The binder, an 84-residue minibinder, covered a largely helical surface of a transmembrane protein from Pseudomonadota, where exposed aliphatic and aromatic side chains lay among charged ones. All structures and outcomes described here came from computation, and no affinity was measured.

Target sequence: MTMAAILIQDRAGSSGLENVPHEAAEVIDFWWLVGPTAWFAKDTEFDRVFRDRFLPLHEAAARGDCDGWAATPYGALALLVLLDQFPRNAFRGTPRMYATDERARRLAAGAIDAEFLHEVHPTWRVFFTLPFAHSESLADQDRSVALAGETGGPSLERAEHHRDIIRRFGRFPHRNPILGRAMRPEEQCFLDEGGFAG

Starting binder: DDDDDDDDDIIAKFAIVLKSNFKYILNKIKKYQKKENLSDDEIIEELFEFFKPAFFRVLKIPETEKSKKRFRKLLRKLYKEFIK

Here is the predicted structure of the unmutated complex.
């Protein structure tokens, strides 16, 4: 087994990228090139590169022009990266970073109902569950925890942590300034004590 | 030439993207290297073949002998920086 063959096992399932539009394959290749250690990091230079490369495609996805991609497991993955992940990098600190969250959640629900979670490499599964973890609905948080249990480890711990915040406050306190929402005293206390700030 | 300058700028931007993943991937390769006793040049060529399709598709630059040579040069530079 060559070194390249070992590394390809971490990238994608054998049938995934052959069955998606060219632009979807570009998104997945980019996200694969970024890699797990950087997927959730805050890096201004990376944010700029990601935005410059994919802003037009994100806007097309946000308009619904790419909805047909959701018909395949890896097409759905590309949409979720564009609608759930890209805004968090490209629009960090603005309300636009959350603007397509509900749409990403609906696409994730459809992909899970179609049983796509089992048809992608395990490394990608977290991106199907994150849209639920990003919801301020307790029902969605319960679903997030249930789905993260299938991947386990740090994903499950993070999902449980997100749900605990929604159980406690009904929303993510760190989003209040961004969304123009009045901060409650207990939410400010939570943040002042080092609570989750995004 | 103008094409060379454009490729250099695009490749420099790609280095920002690849840097974090390069460390992750190289850690996986180190386990394999210890078992197989691979040379630095063999490792760089495997990295080149591994990243080549995504590199050219993501950057949207022509795959030519010149651009492949520049990509190998980038990988060699990153490899040397990481193994220090």
């Amino acid at each position: 087994m060559t070194m390249a063959a070992i590394l390809i096992q971490d990238r994608a399932g054998s049938s995934g990228l052959e069955n998606v539009p060219h632009e979807a394959a570009e998104v997945i290749d980019f996200w694969w090139l970024v890699g797990p250690t950087a997927w959730f990091a805050k890096d201004t230079e990376f944010d700029r590169v990601f935005r410059d490369r994919f802003l037009p495609l994100h806007e097309a996805a946000a308009r619904g022009d790419c909805d047909g991609w959701a018909a395949t497991p890896y097409g759905a993955l590309a949409l979720l990266v564009l609608l759930d992940q890209f805004p968090r990098n490209a629009f960090r600190g603005t309300p636009r970073m959350y603007a397509t969250d509900e749409r990403a959640r609906r696409l994730a629900a459809g992909a899970i109902d179609a049983e796509f979670l089992h048809e992608v490499h395990p490394t990608w599964r977290v991106f199907f569950t994150l849209p639920f973890a990003h919801s301020e609905s307790l029902a969605d948080q319960d679903r997030s925890v249930a789905l993260a249990g299938e991947t386990g480890g740090p994903s499950l711990e993070r999902a449980e942590h997100h749900r605990d915040i929604i159980r406690r406050f009904g929303r993510f306190p760190h989003r209040n300034p961004i969304l123009g929402r009045a901060m409650r005293p207990e939410e400010q206390c939570f943040l002042d004590e080092g609570g989750f700030a995004g | 030439d103008d094409d060379d300058d454009d490729d250099d700028d695009i490749i420099a931007k790609f280095a920002i993207v690849l840097k974090s993943n390069f460390k992750y991937i190289l850690n996986k390769i180190k386990k394999y290297q210890k078992k197989e006793n691979l040379s630095d040049d063999e490792i760089i060529e495997e990295l080149f073949e591994f990243f080549k399709p995504a590199f050219f598709r993501v950057l949207k630059i022509p795959e030519t002998e010149k651009s492949k040579k520049r990509f190998r040069k980038l990988l060699r530079k990153l490899y040397k920086e990481f193994i220090k």

Each mutant was built on and compared with the reference, the best design up to that point. All substitutions were in the binder.

## Mutant 1: I16F, I29V, K60F

In helix 1, I16 touched target E45 and V49, and I29 touched target M3 and L7; loop residue K60 formed a salt bridge with target E26. The mutant ranked lower. It could not be placed reliably on the target, and no single substitution could be blamed.

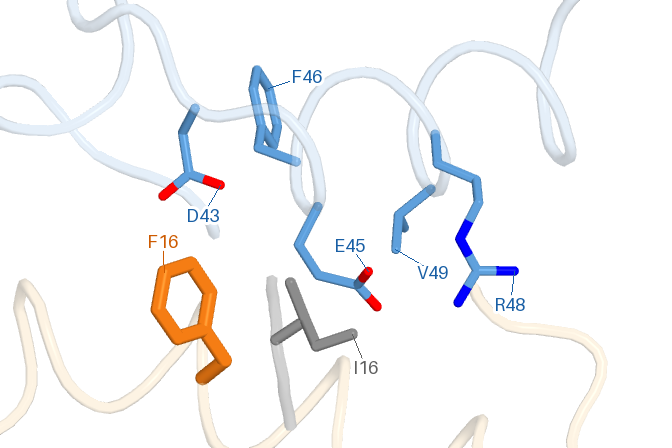
I16F near target E45, F46 and V49, with the old side chain gray, the new one orange and target residues blue. Throughout, dashed lines are the polar contacts of just the one model drawn; the discussion ignores those that don't recur across predictions.

## Mutant 2: R57S

R57, in helix 2, lay against target E26 and formed a salt bridge with D29, close to the like-charged R11. Predicted affinity fell with serine. No dependable binding mode emerged, but losing arginine's reach and charge beside two carboxylates was a plausible cause.

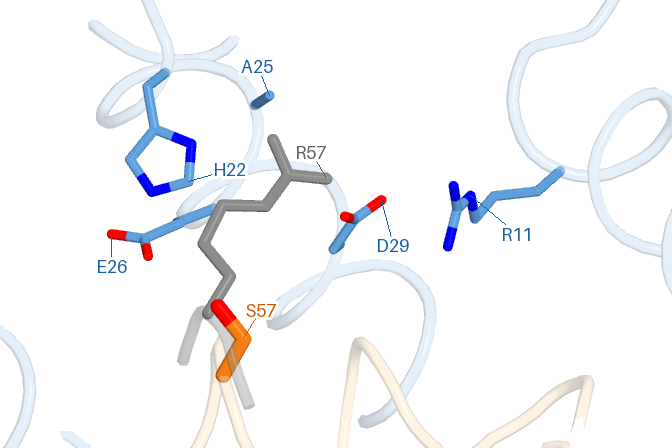
R57S beside target R11, E26 and D29.

## Mutant 3: S20I

S20, in helix 1, only grazed target V34, T37 and A38. Isoleucine was expected to hurt. Its contacts remained uncertain, although a branched side chain may have been too bulky there.

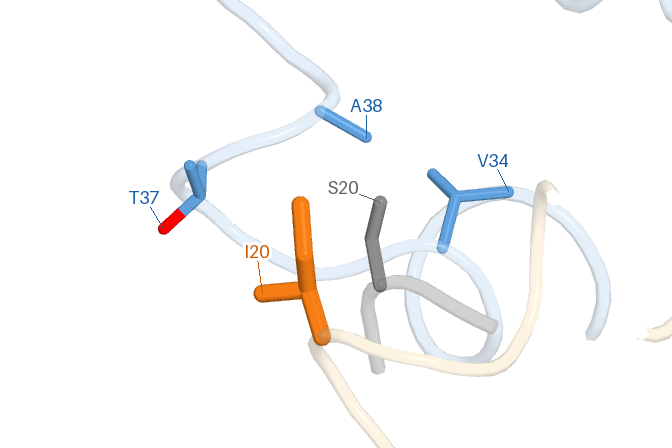
S20I near target V34, T37 and A38.

## Mutant 4: Y32T, F50T, V58D

Y32 in helix 1 covered the target's N-terminus. In helix 2, F50 met target L7 and W32, while V58 met D29, F30 and L33. The combination gave a predicted loss. The complex was not modelled with confidence; removing two aromatic rings and placing an acid near target D29 could each have contributed.

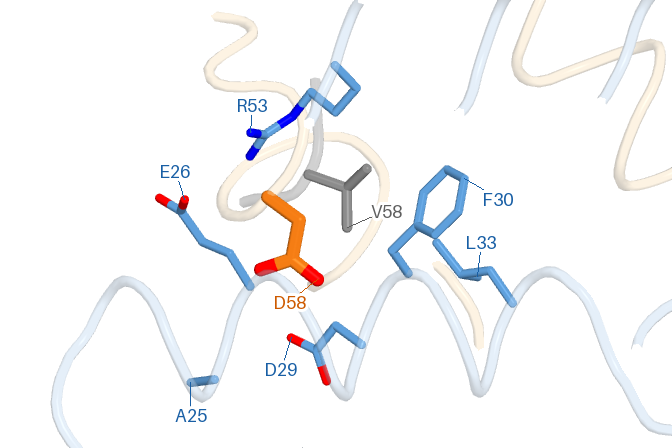
V58D, overlaid on the reference pose, near target D29, F30 and L33.

## Mutant 5: E46N, R57H, V58R

Along helix 2, E46 touched target M3, R57 paired with target D29, and V58 rested on target F30 and L33. This mutant ranked below the reference. Its placement was uncertain, leaving a lost salt bridge and disturbed nonpolar packing as possibilities only.

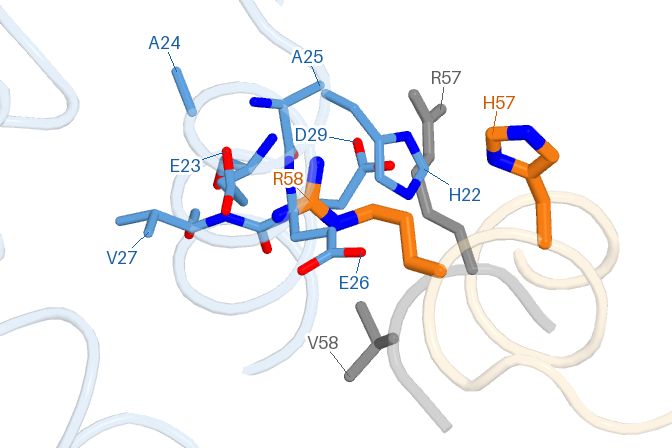
V58R and R57H, overlaid on the reference pose, near target A25, E26 and D29.

## Mutant 6: A54P

A54, in helix 2, sat against target D29, W32 and L33. Predicted affinity rose sharply, and the mutant became the reference. Proline kept the same partners, while binder F14 moved from target L33 to V49 and R53, and binder I16 exchanged target E45 for F46. The compact ring may have fitted more closely or adjusted the helix, but the contacts alone did not explain so large a change.

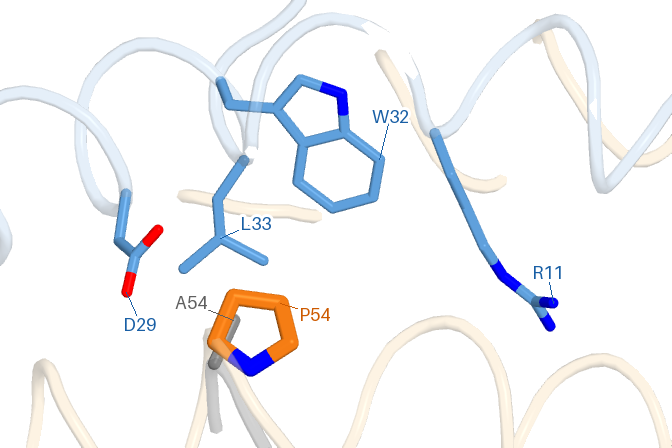
A54P against target D29, W32 and L33.

## Mutant 7: S20D

Aspartate replaced the serine that skimmed target V34, T37 and A38. A large predicted loss followed. D20 touched target T37, but binder I16 lost target F46 and V49, and binder Y24 lost target P36. Together with S20I, this suggested that the site suited a small, neutral side chain.

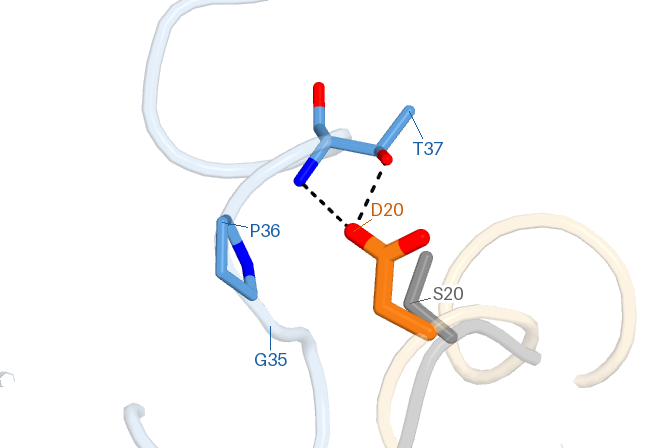
S20D near target G35, P36 and T37, with the old binder overlaid on the new pose.

## Mutant 8: K28I

K28, in helix 1, contacted target I6 and formed a salt bridge with D10. The mutant ranked far lower. Isoleucine reached target L7 but could not pair with D10, and binder Y24 and I25 also lost contacts. This reference probably relied on the lysine to position that stretch of helix.

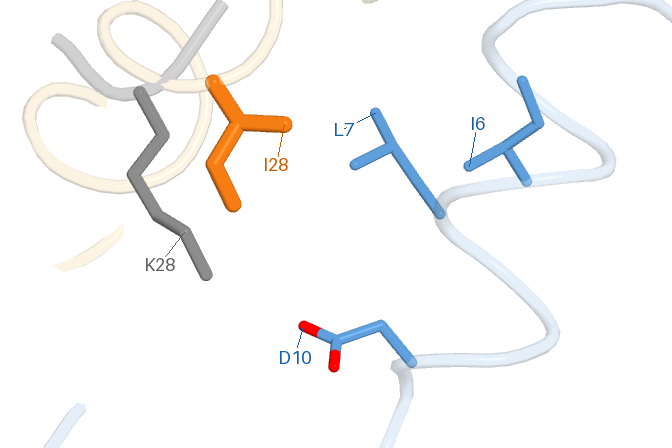
K28I beside target I6, L7 and D10.

## Mutant 9: I29V, F50V, P53E

I29 touched target M3, I6 and L7, and F50 spanned target L7, D10, R11 and W32; P53, in helix 2, had no persistent partner. Together, the substitutions were expected to hurt. V29 lost steady contact and V50 reached only target A4 and L7, although E53 paired with target R11. Reduced packing may have contributed, but the effects were not separated.

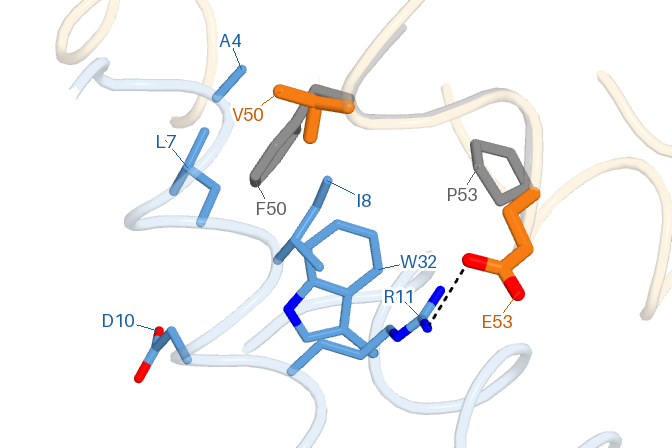
F50V and P53E near target L7, R11 and W32.

## Mutant 10: V17L, E36M, R57K

In helix 1, V17 touched target F30, and E36 hydrogen-bonded to the backbone of target M3; R57 paired with target D29. Predicted affinity fell steeply. The binder shifted, with L17 meeting target L33, M36 lacking a stable partner and K57 scarcely reaching target D29. Positive charge alone may not have sufficed at position 57, though the other substitutions confounded that reading.

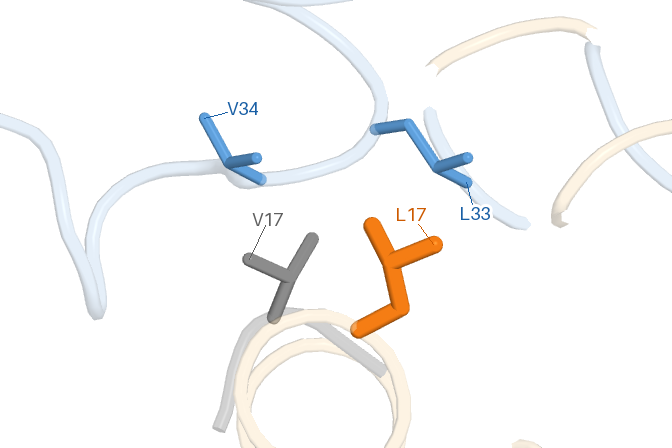
V17L near target L33 and V34, with the old binder overlaid on the new pose.

## Mutant 11: Y24D, I25K, F50V

In helix 1, Y24 rested on target P36 and T37, and I25 on target D10; F50 covered target L7, D10, R11 and W32. The result was a predicted gain, and all three substitutions joined A54P in the reference. D24 hydrogen-bonded to target T37. K25 lay along target L7 and W32 and hydrogen-bonded to the L7 backbone, while V50 contacted target L7, I8 and W32. The new hydrogen bonds may have anchored helix 1, offsetting the loss of the bridge between binder K28 and target D10. No substitution could be credited alone.

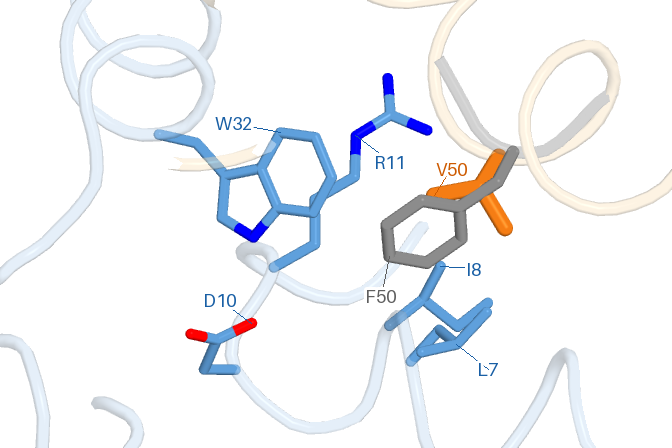
F50V among target L7, I8 and W32.

## Mutant 12: F14Y

F14, in helix 1, lay against target V49 and R53. Predicted affinity was essentially unchanged, so phenylalanine was retained. Tyrosine kept only target V49, and salt bridges appeared from binder K13 and K25 to target D52 and D10, respectively. Binder N21 lost a hydrogen bond, so the changes may have cancelled.

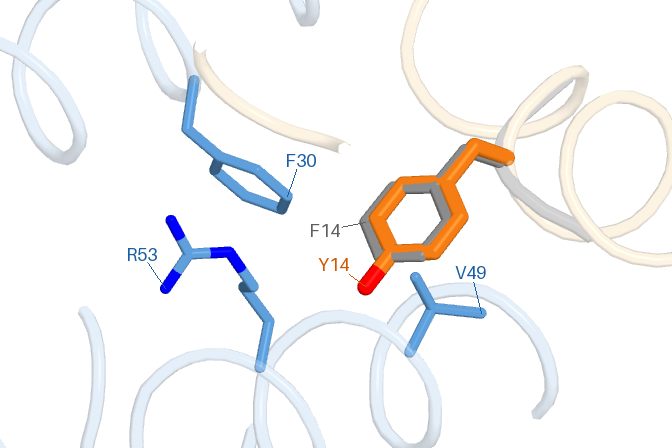
F14Y near target F30, V49 and R53.

## Mutant 13: E46A, P53A, P54I

E46 touched target M3, P53 brushed target R11, and P54 nestled among target R11, D29, W32 and L33. The mutant ranked much lower. A46 kept its partner, A53 had none, and I54 lost target L33; binder V17 and V50 also lost target F30 and W32, respectively. This agreed with a preference for proline at position 54 without isolating it.

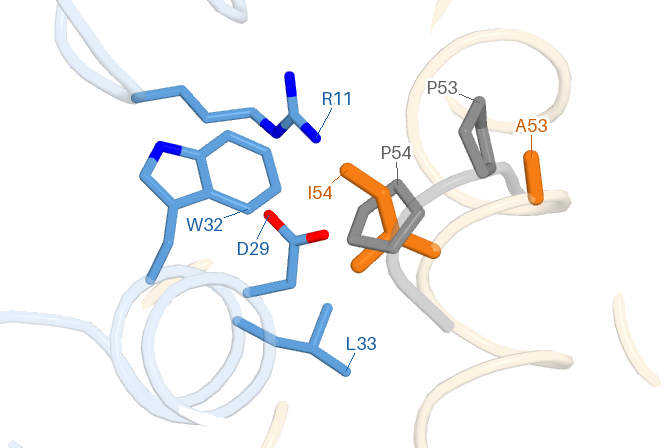
P54I and P53A near target R11, D29, W32 and L33.

## Mutant 14: D9K

D9, in helix 1, made no lasting target contact. Reversing its charge lowered predicted affinity. K9 likewise had no partner, and contacts elsewhere were both gained and lost, offering no direct explanation. An indirect effect was possible, since acidic residues tend to stabilize the start of a helix.

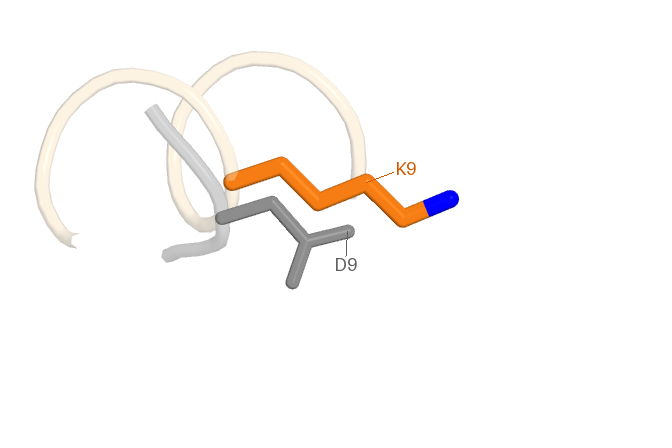
D9K, with no target residue close enough to be drawn.

## Mutant 15: P53E

P53 made only glancing contact with target R11. Glutamate produced a predicted loss. E53 formed a salt bridge with that arginine, but binder K25 lost its hydrogen bond to target L7, and binder V50 and F55 lost target W32 and L33, respectively. Proline may have maintained a backbone shape worth more than the added ion pair.

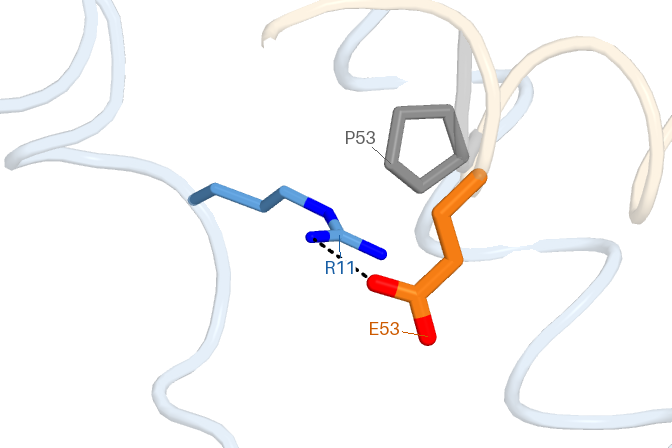
P53E beside target R11.

## Mutant 16: K28I, Y32N, Y79F

K28 touched target L7, Y32 touched target M3 and I6, and Y79, in helix 3, had no regular partner. The ranking hardly moved, and the reference was kept. I28 retained target L7, and N32 retained target M3. Unlike in mutant 8, K28 had no salt bridge to lose, which may explain the tolerance, although compensation by the other substitutions was not excluded.

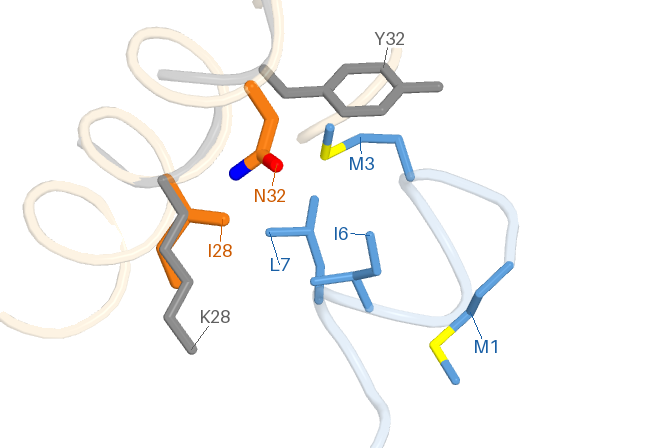
Y32N and K28I near target M3, I6 and L7.

## Final design and target preferences

The best design was mutant 11, which carried Y24D, I25K, F50V and A54P. It ranked far higher than the start, and its interface was predicted with confidence.

Final binder: DDDDDDDDDIIAKFAIVLKSNFKDKLNKIKKYQKKENLSDDEIIEELFEVFKPPFFRVLKIPETEKSKKRFRKLLRKLYKEFIK

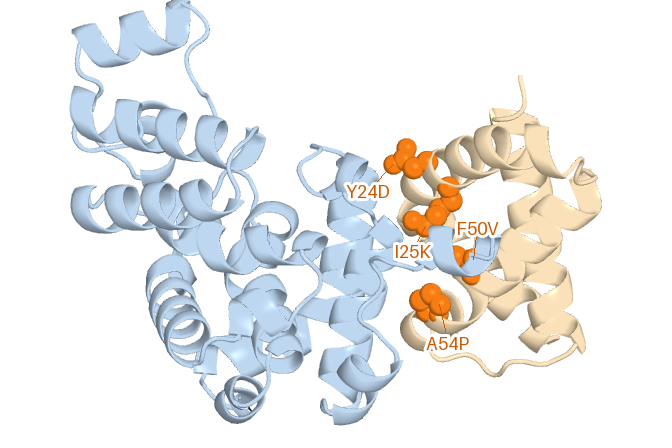
The final complex, with the target pale blue, the binder pale orange and side chains that differ from the start as orange spheres.

The predictions favored nonpolar cover of target L7, F30, W32 and L33 by binder V17, I29, V50, F51, P54, F55 and V58, extended to target V49 by binder F14 and I16. Proline at position 54 had the clearest individual support. Around this core, the preferred design used polar side chains: binder N21 and K25 hydrogen-bonded to the target backbone, D24 to target T37, and the basic R57 and K60 paired with target D29 and E26.

The predictions argued against bulk or negative charge at binder position 20, lysine at position 9, and replacement of R57, P53 or P54. Lysine at position 28 appeared important while it paired with target D10. A new salt bridge was not expected to help when it came at the expense of packing on target W32 and L33.